# Designing a binder for a viral recombinase domain

The target is a resolvase/invertase-type recombinase catalytic domain-containing protein from Prasinovirus, possibly shown here as a single domain. Enzymes of this family cut and rejoin DNA.

Target sequence: MQSIGEQLTERLEIGLKRYGHGVIVDSDTREWGTPENSWINMAVEEFLDGIIYVVADYIRKGRESEAGMSDLEKRYGPREADDNGLIMFITKNYNDMESPKHKMLLWNLFNMLLSCSRF

The binder is a 92-residue minibinder.

Starting design: SQEELVKIFQKFLLENGLTNEGLIDILFSLINGEELDEDSKEYLKKIREAFGEYVKDKGVSEEDVKKAVDEQISLLKDDLEDILGMISKYHN

This is the structural model for those sequences.
Amino acid sequence: MQSIGEQLTERLEIGLKRYGHGVIVDSDTREWGTPENSWINMAVEEFLDGIIYVVADYIRKGRESEAGMSDLEKRYGPREADDNGLIMFITKNYNDMESPKHKMLLWNLFNMLLSCSRF
Amino acid sequence: SQEELVKIFQKFLLENGLTNEGLIDILFSLINGEELDEDSKEYLKKIREAFGEYVKDKGVSEEDVKKAVDEQISLLKDDLEDILGMISKYHN
């Protein structure tokens, strides 16, 4: 129901409430852990999180499906204490992902990350 | 120089939006040590042809175009390997 513009406004308001000020572009981003003073470095961290979340959703939707498990999870093997290994395996096997939606989202995230690093 | 041609190719890719689905697939095939399928090979042929047309007025040989495309793909492969490594560390 909310437009993208409304959602962005809400995100800025959350930051304002949490930190007592809005975004200050001239801030040094290294205070938040980036290797350089770079807003693009800040964006890269968000894109990496995006990949993890898209893969996590792919896993969850596969487990909720009639088949009970996605194709790539079936290939990985037994459950571990957490899903980090499974997430990395699925990410590395992107070519074989059967879900068009998740594959398209990952495709866009990889392109954004490569644009940050190379272009 | 070859370095300059690779940078021109990078600009070409940026202006065309890292176009279409085939490049990411190629990079993952290379990372996984897999042979490129026919769709990926055709995609590379089309990219080389399009880039050759883009630089035709610069006196660049077809061999130099192929070298620049191959070098850029290798650089992008290395970048994608770095990205995969960053994702792995993020969960430690």
């Amino acid at each position: 129901m909310q437009s993208i513009g409304e959602q962005l406004t809400e995100r800025l308001e959350i930051g304002l409430k949490r930190y007592g000020h809005g975004v200050i572009v001239d801030s040094d981003t290294r205070e938040w852990g980036t290797p350089e003073n770079s807003w693009i470095n800040m964006a890269v961290e968000e894109f990496l999180d995006g990949i993890i979340y898209v893969v996590a959703d792919y896993i969850r939707k596969g487990r909720e499906s009639e088949a009970g498990m996605s194709d790539l999870e079936k290939r990985y093997g037994p459950r571990e204490a957490d899903d980090n290994g499974l997430i990395m395996f699925i990410t590395k096997n992107y070519n074989d992902m059967e879900s068009p939606k998740h594959k398209m989202l990952l495709w866009n995230l990889f392109n954004m990350l490569l644009s940050c690093s190379r272009f | 120089s070859q370095e300059e041609l690779v940078k021109i190719f990078q600009k070409f890719l940026l202006e065309n939006g890292l176009t279409n689905e085939g490049l990411i697939d190629i990079l993952f095939s290379l990372i996984n040590g897999e042979e490129l399928d026919e769709d990926s090979k055709e995609y590379l042929k089309k990219i080389r042809e399009a880039f050759g047309e883009y630089v035709k007025d610069k006196g660049v040989s077809e061999e130099d175009v192929k070298k620049a495309v191959d070098e850029q793909i290798s650089l992008l492969k290395d970048d994608l390997e770095d990205i995969l490594g960053m994702i792995s560390k993020y969960h430690n």

The structures and the binding outcomes below were all computed, not measured, and any of them could be wrong.

The site is mostly helical, with a short loop at the end of the chain. Much of it is greasy: target residues Leu48, Ile51, Ile52, Met88, Trp107, Phe110, Leu113, Leu114 and Phe119 all offer nonpolar surface. Polar and charged groups sit among them, including Asp49, Asn95, Ser117 and Arg118.

The starting binder met this surface with three parts. Helix 1 and the loop after it leaned on target Phe119. Helix 2 placed Ile24 and Phe28 against Tyr94 and Phe110, with hydrogen bonds to Asn95 nearby. Helix 4, the longest contact, ran from Leu75 to His91. Each design below changed one or two binder residues in the running best, which at first was this starting binder.

## The Phe119 end, the first loop and helix 4

Binder with p.Leu13Lys/p.Ser88Ala: a weaker predicted hit than the running best. Leu13, on helix 1, had packed against target Phe119, while Ser88, near the end of helix 4, touched Met88. Lys13 made no lasting contact with the target, whereas Ala88 still met Met88. Swapping an oily side chain for a charged one beside an aromatic ring probably cost something, though the two edits were not separated. The starting binder remained the running best.

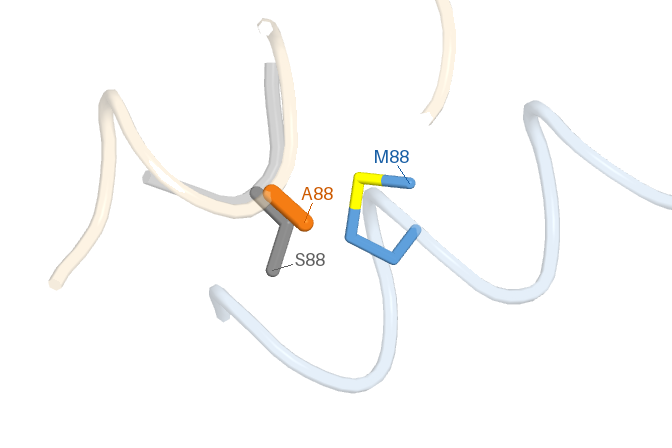
Close-up of p.Ser88Ala beside target Met88, with the old side chain in gray, the new one in orange and the target residue in blue. Only one of the repeated predictions is pictured each time, with dashes for its possible hydrogen bonds; the text counts only contacts that most of the models share.

The p.Ser29Tyr/p.Leu80Trp variant is predicted to show weaker binding than the running best. Ser29, on helix 2, had hydrogen-bonded to target Asn95, and Leu80, on helix 4, had packed on Phe110. The model could not place the changed binder reliably, so there are no new contacts to compare. Both replacements are much larger than the originals, and lack of room is a plausible reason. The edits were not kept.

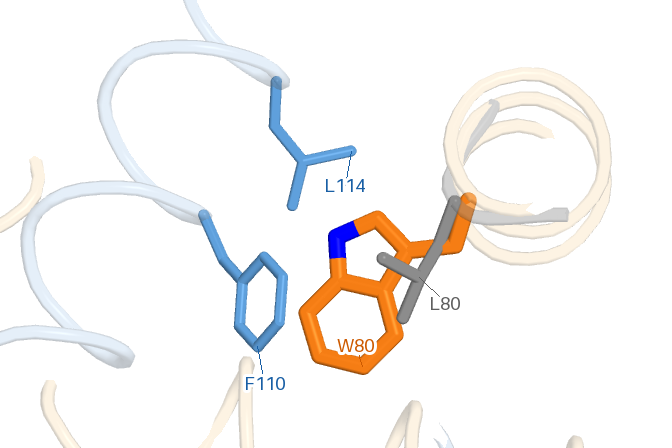
Close-up of p.Leu80Trp near target Phe110 and Leu114.

Here's the takeaway for p.Leu18Arg/p.Leu27Val: binding is predicted to deteriorate. Leu18, in the loop after helix 1, had packed on target Asn111 and Phe119. Leu27, on helix 2, only brushed Leu114. Again the new pose was too uncertain to read. Putting a positive charge where a nonpolar side chain had met Phe119 may have hurt, but the pair leaves the share of each edit open. The running best was unchanged.

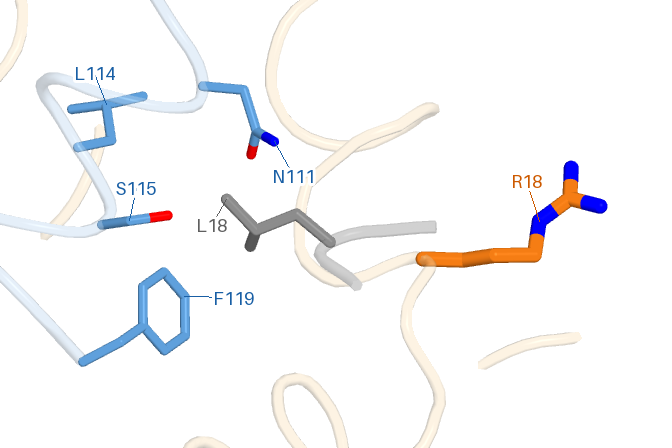
Close-up of p.Leu18Arg near target Asn111, Leu114, Ser115 and Phe119.

## Asn95, the acidic patch and the middle of helix 4

Binder with p.Asp25Ser/p.Tyr90Lys: a stronger predicted hit than the running best. Asp25, on helix 2, had used its backbone to hydrogen-bond target Asn95. Ser25 kept that bond and added another to the same residue. At the end of helix 4, Tyr90 had hydrogen-bonded to Asp49 and packed on Asp49 and Ile52; Lys90 formed salt bridges with both Glu45 and Asp49 and also reached Leu48. A positive charge beside two acids is a natural match, although the gain belongs to the pair. Both edits were carried forward into a new running best.

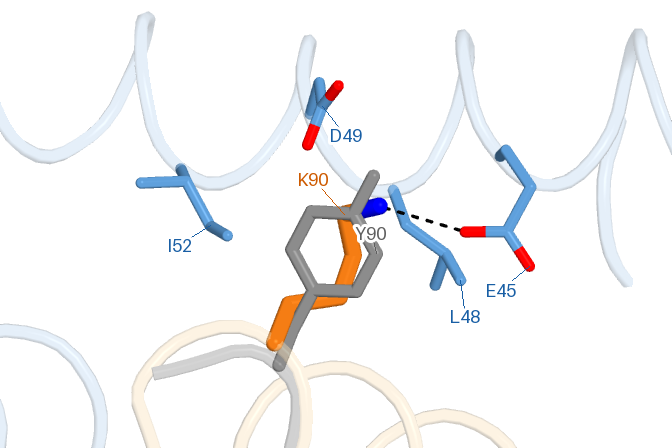
Close-up of p.Tyr90Lys beside target Glu45, Leu48, Asp49 and Ile52.

The p.Leu80Tyr/p.Ile83Trp variant is predicted to show far weaker binding than the running best. These neighbors face the target from the middle of helix 4. Leu80 had packed on Phe110, and Ile83 on Phe110, Leu113 and Leu114. No trustworthy pose came back for the new pair, so its contacts are unknown. Two bulky aromatic side chains may simply have been too large for the space held by Leu and Ile. Neither edit was kept.

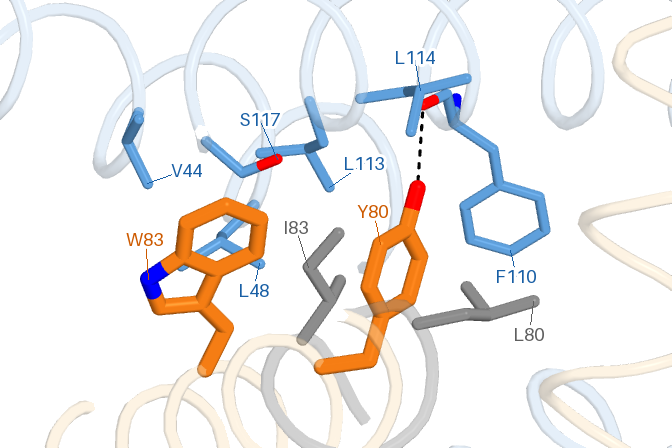
Close-up of p.Leu80Tyr and p.Ile83Trp near target Val44, Leu48, Phe110, Leu113, Leu114 and Ser117.

Here's the takeaway for p.Ile24Val/p.Asp79Phe: binding is predicted to deteriorate sharply. On helix 2, Ile24 had packed on target Tyr94, Phe110 and Asn111; Val24 kept the first two and exchanged Asn111 for Trp107. On helix 4, Asp79 had formed a salt bridge with Arg118, while Phe79 lay on Leu114 and Ser117 instead. Leu80 also lost its contact with Phe110. The bulk of the new ring may have disturbed its surroundings, but the two edits cannot be told apart. The running best stood.

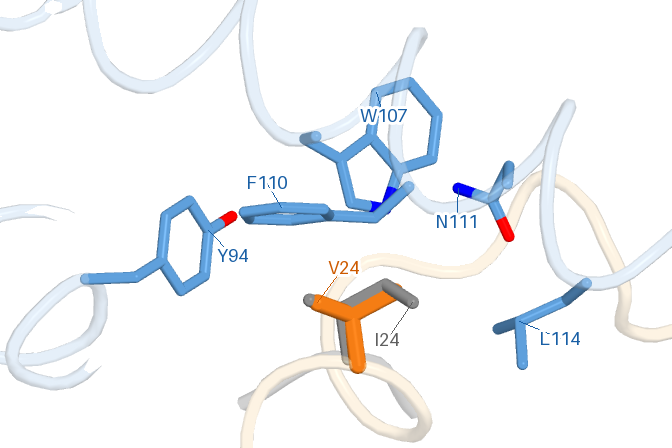
Close-up of p.Ile24Val near target Tyr94, Trp107, Phe110, Asn111 and Leu114.

## The far end of helix 4, helix 2 and the loop

Binder with p.Ile87Val/p.Ser88Asp: a predicted hit comparable to the running best. Ile87 had sat among target Leu48, Ile51, Ile52 and Met88. The slightly smaller Val87 lost only Leu48 from that group, and Asp88 still touched Met88 as Ser88 had. Val remains nonpolar, which probably explains why so little changed. With no clear gain, the running best kept Ile87 and Ser88.

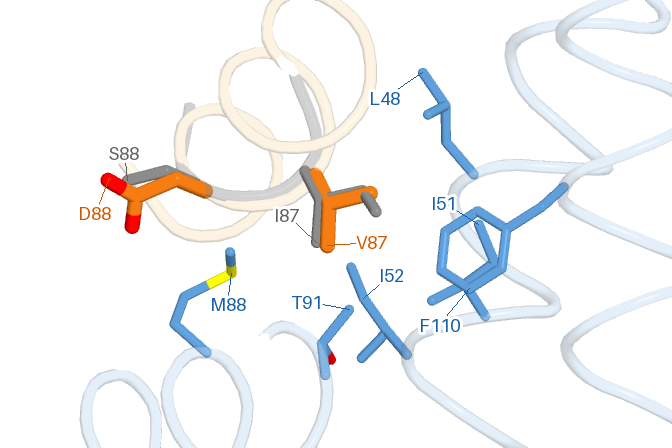
Close-up of p.Ile87Val and p.Ser88Asp near target Leu48, Ile51, Ile52, Met88, Thr91 and Phe110.

The p.Phe28His variant is expected to show weaker binding than the running best. Phe28, on helix 2, had packed on target Lys92, Tyr94 and Phe110. His28 held on to Tyr94 and Phe110 but lost Lys92, and a hydrogen bond between binder Glu21 and Tyr94 disappeared as well. His is smaller and more polar than Phe, so it probably suits this largely aromatic spot less well. This was a lone edit, so the predicted loss can be tied to it. Phe28 stayed.

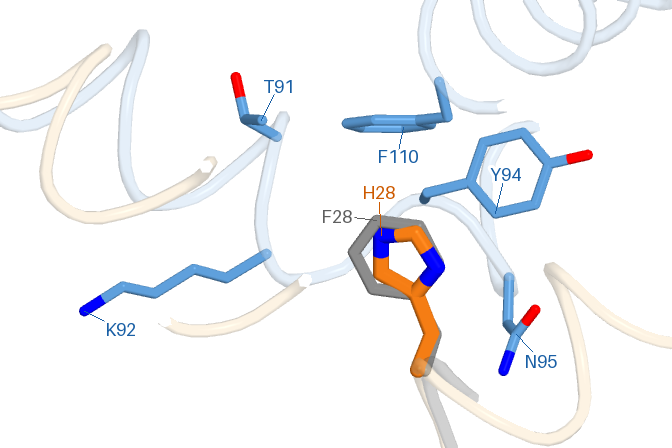
Close-up of p.Phe28His near target Thr91, Lys92, Tyr94, Asn95 and Phe110.

Here's the takeaway for p.Thr19Ile: binding is predicted to improve. Thr19, in the loop between helices 1 and 2, had only grazed target Trp107 and Asn111. Ile19 packed on Asn111 and Phe119. Nearby, Leu14 gained Phe119 and Asn20 gained Trp107, while Leu18 gave up its contacts with Asn111 and Phe119 and Glu21 lost its hydrogen bond to Tyr94. A larger nonpolar side chain beside Phe119 is a likely source of the gain. Ile19 joined Ser25 and Lys90 in the new running best.

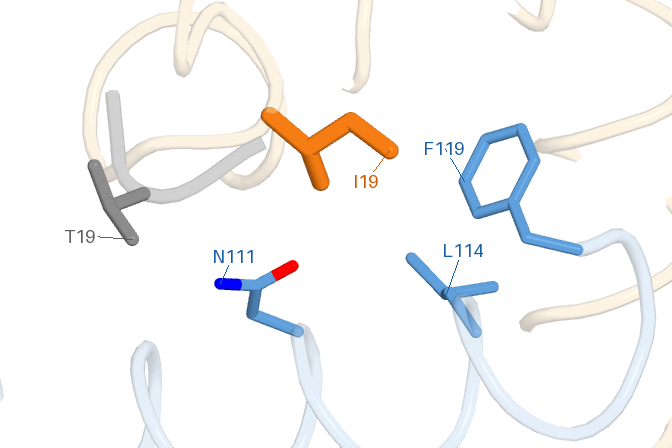
Close-up of p.Thr19Ile near target Asn111, Leu114 and Phe119, with the old binder laid onto the new pose.

## Asn95 again, and the Arg118 side of helix 4

Binder with p.Ser25Leu/p.Leu75Trp: a far weaker predicted hit than the running best. Ser25 had made two hydrogen bonds to target Asn95, one of them through its backbone. Leu25 kept the backbone bond and packed on Tyr94 and Asn95, but its side chain cannot hydrogen-bond. Trp75, at the start of helix 4's contact surface, touched Arg118 just as Leu75 had. The missing polar contact at Asn95 may be part of the reason, yet it seems small for so large a drop, and the pair was not split. Both edits were dropped.

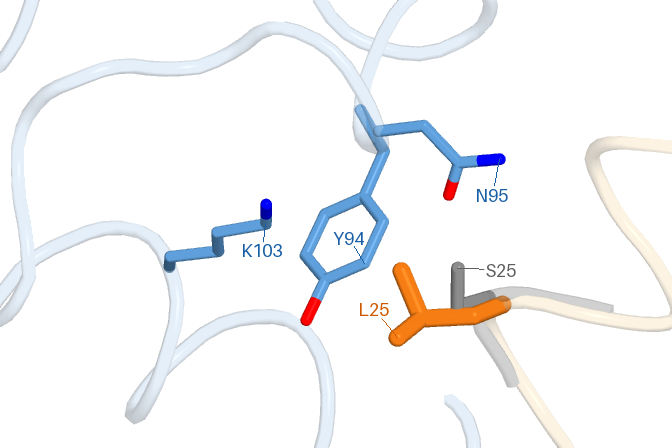
Close-up of p.Ser25Leu near target Tyr94, Asn95 and Lys103.

The p.Leu76Ala variant is predicted to show weaker binding than the running best. Leu76, on helix 4, was only lightly in touch with target Leu114 and Arg118. Ala76 kept a faint contact with Leu114 and lost Arg118, and binder Asn20 came away from Trp107. The likely cause is the smaller nonpolar surface, and no second edit clouds the result. Leu76 was retained.

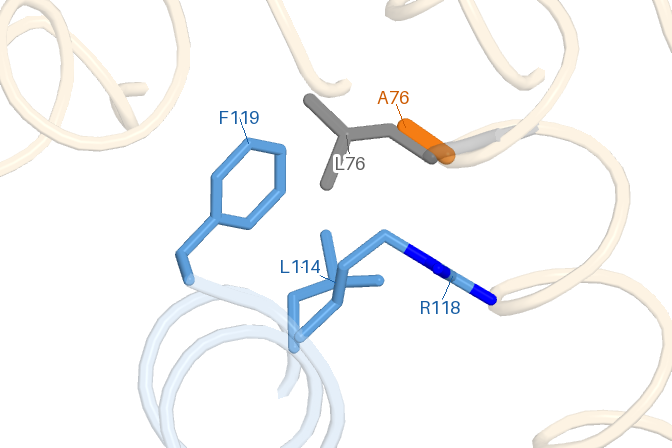
Close-up of p.Leu76Ala near target Leu114, Arg118 and Phe119.

Here's the takeaway for p.Leu27Val/p.Asp79Tyr: binding is predicted to deteriorate sharply. Leu27 had just skimmed target Leu114, and Val27 made no steady contact. Asp79 had hydrogen-bonded to Ser117 and paired with the charge of Arg118. Tyr79 instead hydrogen-bonded to the backbone of Leu113 and packed on Leu113, Leu114 and Ser117. Ile24 also lost Tyr94, and Leu75 lost Arg118. The new contacts at position 79 look respectable, so they do not account for the drop; the size of the ring is one possible cause. The running best was unchanged.

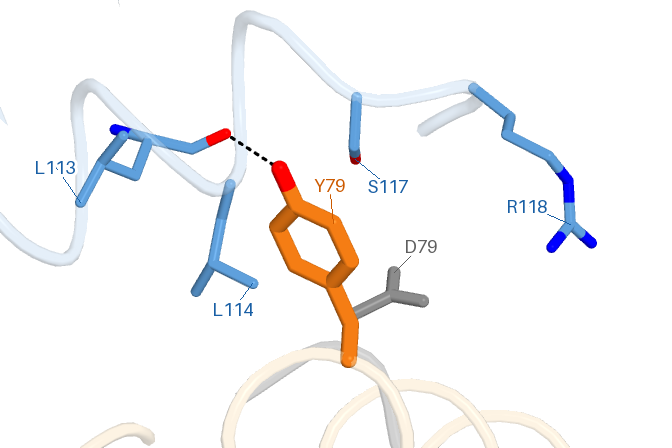
Close-up of p.Asp79Tyr near target Leu113, Leu114, Ser117 and Arg118.

Binder with p.Leu14Met/p.Asp79Glu: a predicted hit comparable to the running best. Leu14, on helix 1, had packed on target Phe119, whereas Met14 packed on Ser115. Glu79 preserved the salt bridge with Arg118 but not the hydrogen bond to Ser117. Several contacts nearby were lost too, among them those of Gln10 and Ile19 with Phe119. Both edits conserve the general character of the side chain, which may be why the outcome barely moved. Neither was adopted.

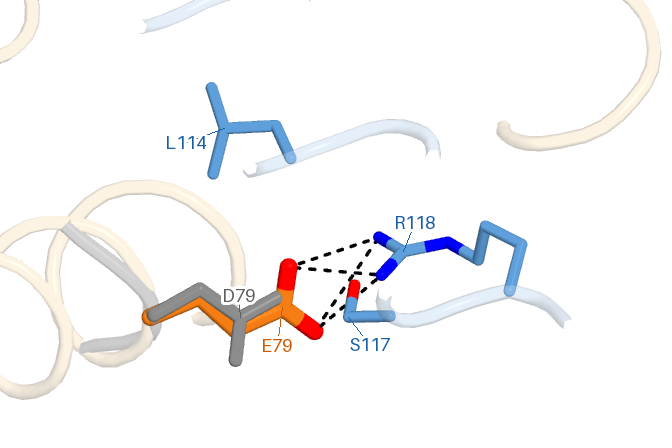
Close-up of p.Asp79Glu near target Leu114, Ser117 and Arg118.

## The nonpolar pocket, and back to helix 1

The p.Ile87Asp variant is predicted to show far weaker binding than the running best. Ile87 was packed among target Leu48, Ile51, Ile52, Met88 and Phe110. Asp87 made no steady contact with any of them, and its neighbors Ile83, Met86 and Ser88 each lost a contact as well. A negative charge is a poor companion for such a nonpolar group, and here the edit stood alone. Ile87 stayed in place.

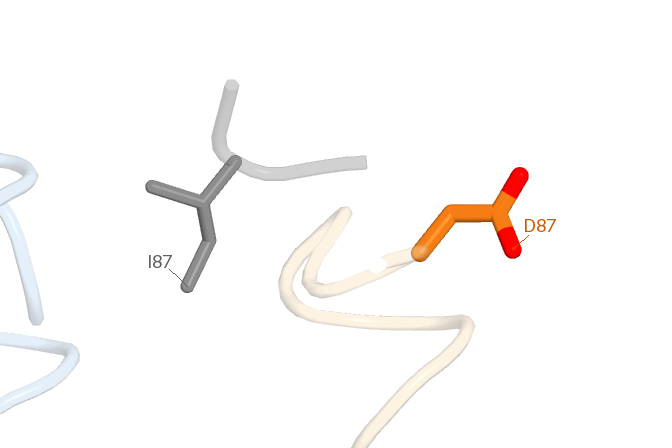
Close-up of p.Ile87Asp with the old binder laid onto the new pose, where no target residue is close enough to be drawn.

Here's the takeaway for p.Ser25Ala/p.Leu80Tyr: binding is predicted to deteriorate sharply. Ser25 had its two hydrogen bonds to target Asn95, and Leu80 its packing on Phe110. The model gave no dependable pose for the changed binder. Ala25 cannot hydrogen-bond through its side chain, and Tyr80 is bulkier and more polar than Leu; either could contribute. The running best kept Ser25 and Leu80.

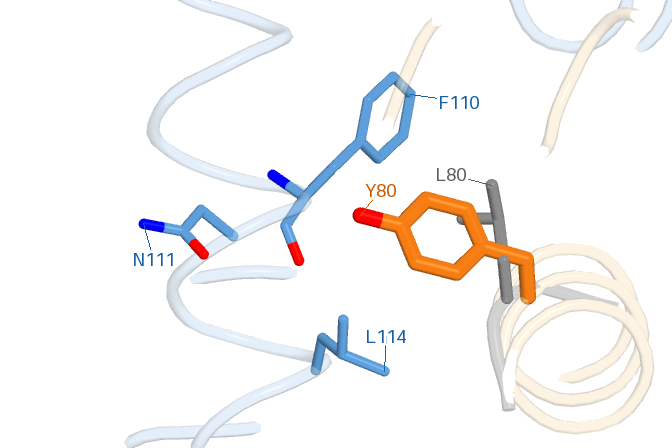
Close-up of p.Leu80Tyr near target Phe110, Asn111 and Leu114.

Binder with p.Gln10Lys/p.Leu14Ile: a stronger predicted hit than the running best. Both residues lie on helix 1 and had packed on target Phe119. Lys10 instead hydrogen-bonded to the backbone of Leu114, and Ile14 packed on Ser115. Ile19 moved from Phe119 to Leu114, and Leu75 lost Arg118. The new hydrogen bond may help, but the contacts were as much exchanged as added, and the credit stays with the pair. Both edits entered the new running best.

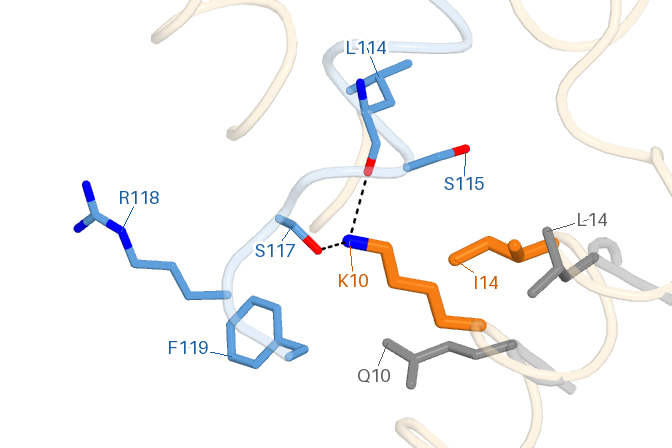
Close-up of p.Gln10Lys and p.Leu14Ile near target Leu114, Ser115, Ser117, Arg118 and Phe119.

The p.Asp79Gln variant is expected to show binding on par with the running best. By this stage Asp79 only grazed target Leu114, Ser117 and Phe119, with no salt bridge left to lose. Gln79 packed on Phe119. Removing a charge that was doing little probably explains the small effect. Asp79 was kept.

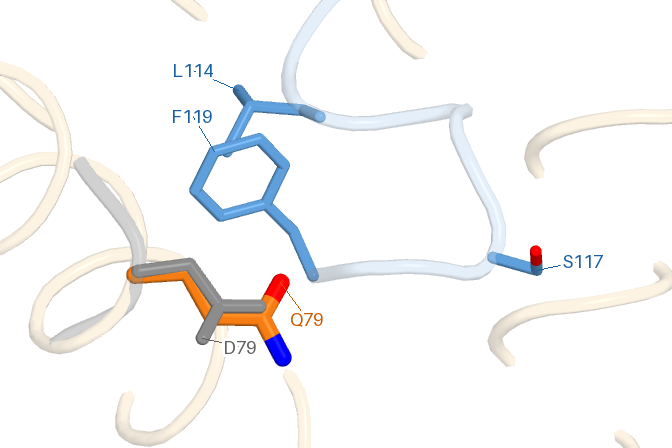
Close-up of p.Asp79Gln near target Leu114, Ser117 and Phe119.

## The best design

The overall best was the p.Gln10Lys/p.Leu14Ile design, which also carried Ile19, Ser25 and Lys90. It is predicted to bind far better than the starting binder.

Final design: SQEELVKIFKKFLIENGLINEGLISILFSLINGEELDEDSKEYLKKIREAFGEYVKDKGVSEEDVKKAVDEQISLLKDDLEDILGMISKKHN

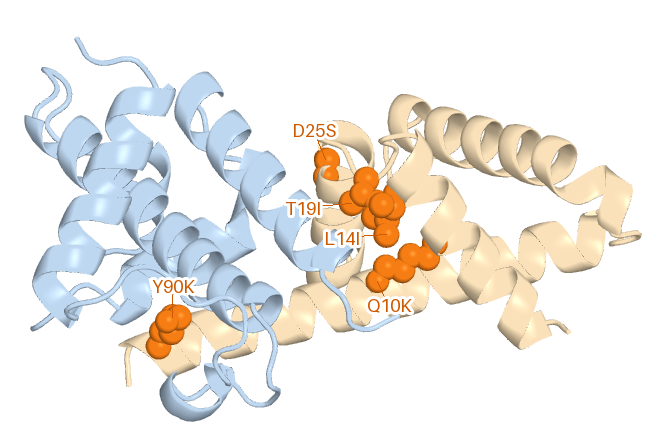
The whole final complex, with the target in pale blue, the binder in pale orange and the side chains that differ from the start as orange spheres.

## What this target wants from a binder

The predictions favor a nonpolar core on helix 4. Position 87 needs a nonpolar side chain among Leu48, Ile51, Ile52 and Met88: Val was tolerated in a pair, while Asp alone was predicted to be very costly. Leu76 is worth keeping even though its contact is light. Leu80 and Ile83 suit the surface around Phe110, Leu113 and Leu114; every design with a larger aromatic there was predicted to fare worse, though always alongside another edit.

On helix 2, Phe28 is predicted to fit the Tyr94 and Phe110 surface better than His. Position 25 favors a small side chain that can hydrogen-bond to Asn95. Ser arrived in an improved pair, and the pairs that replaced it with Leu or Ala fell far behind in the predictions, but no design tested this position alone. At the loop, Ile19 has the clearest support, since it improved the prediction by itself.

Near Glu45 and Asp49, a positive side chain such as Lys90 makes chemical sense. On helix 1, Lys10 with Ile14 is favored as a pair. Position 79 looks forgiving of Asp, Glu or Gln, but both designs with an aromatic there were predicted to do much worse, each with a second edit. Above all, the predictions favor keeping charge out of the nonpolar pocket and being wary of bulky rings where Leu or Ile already fits.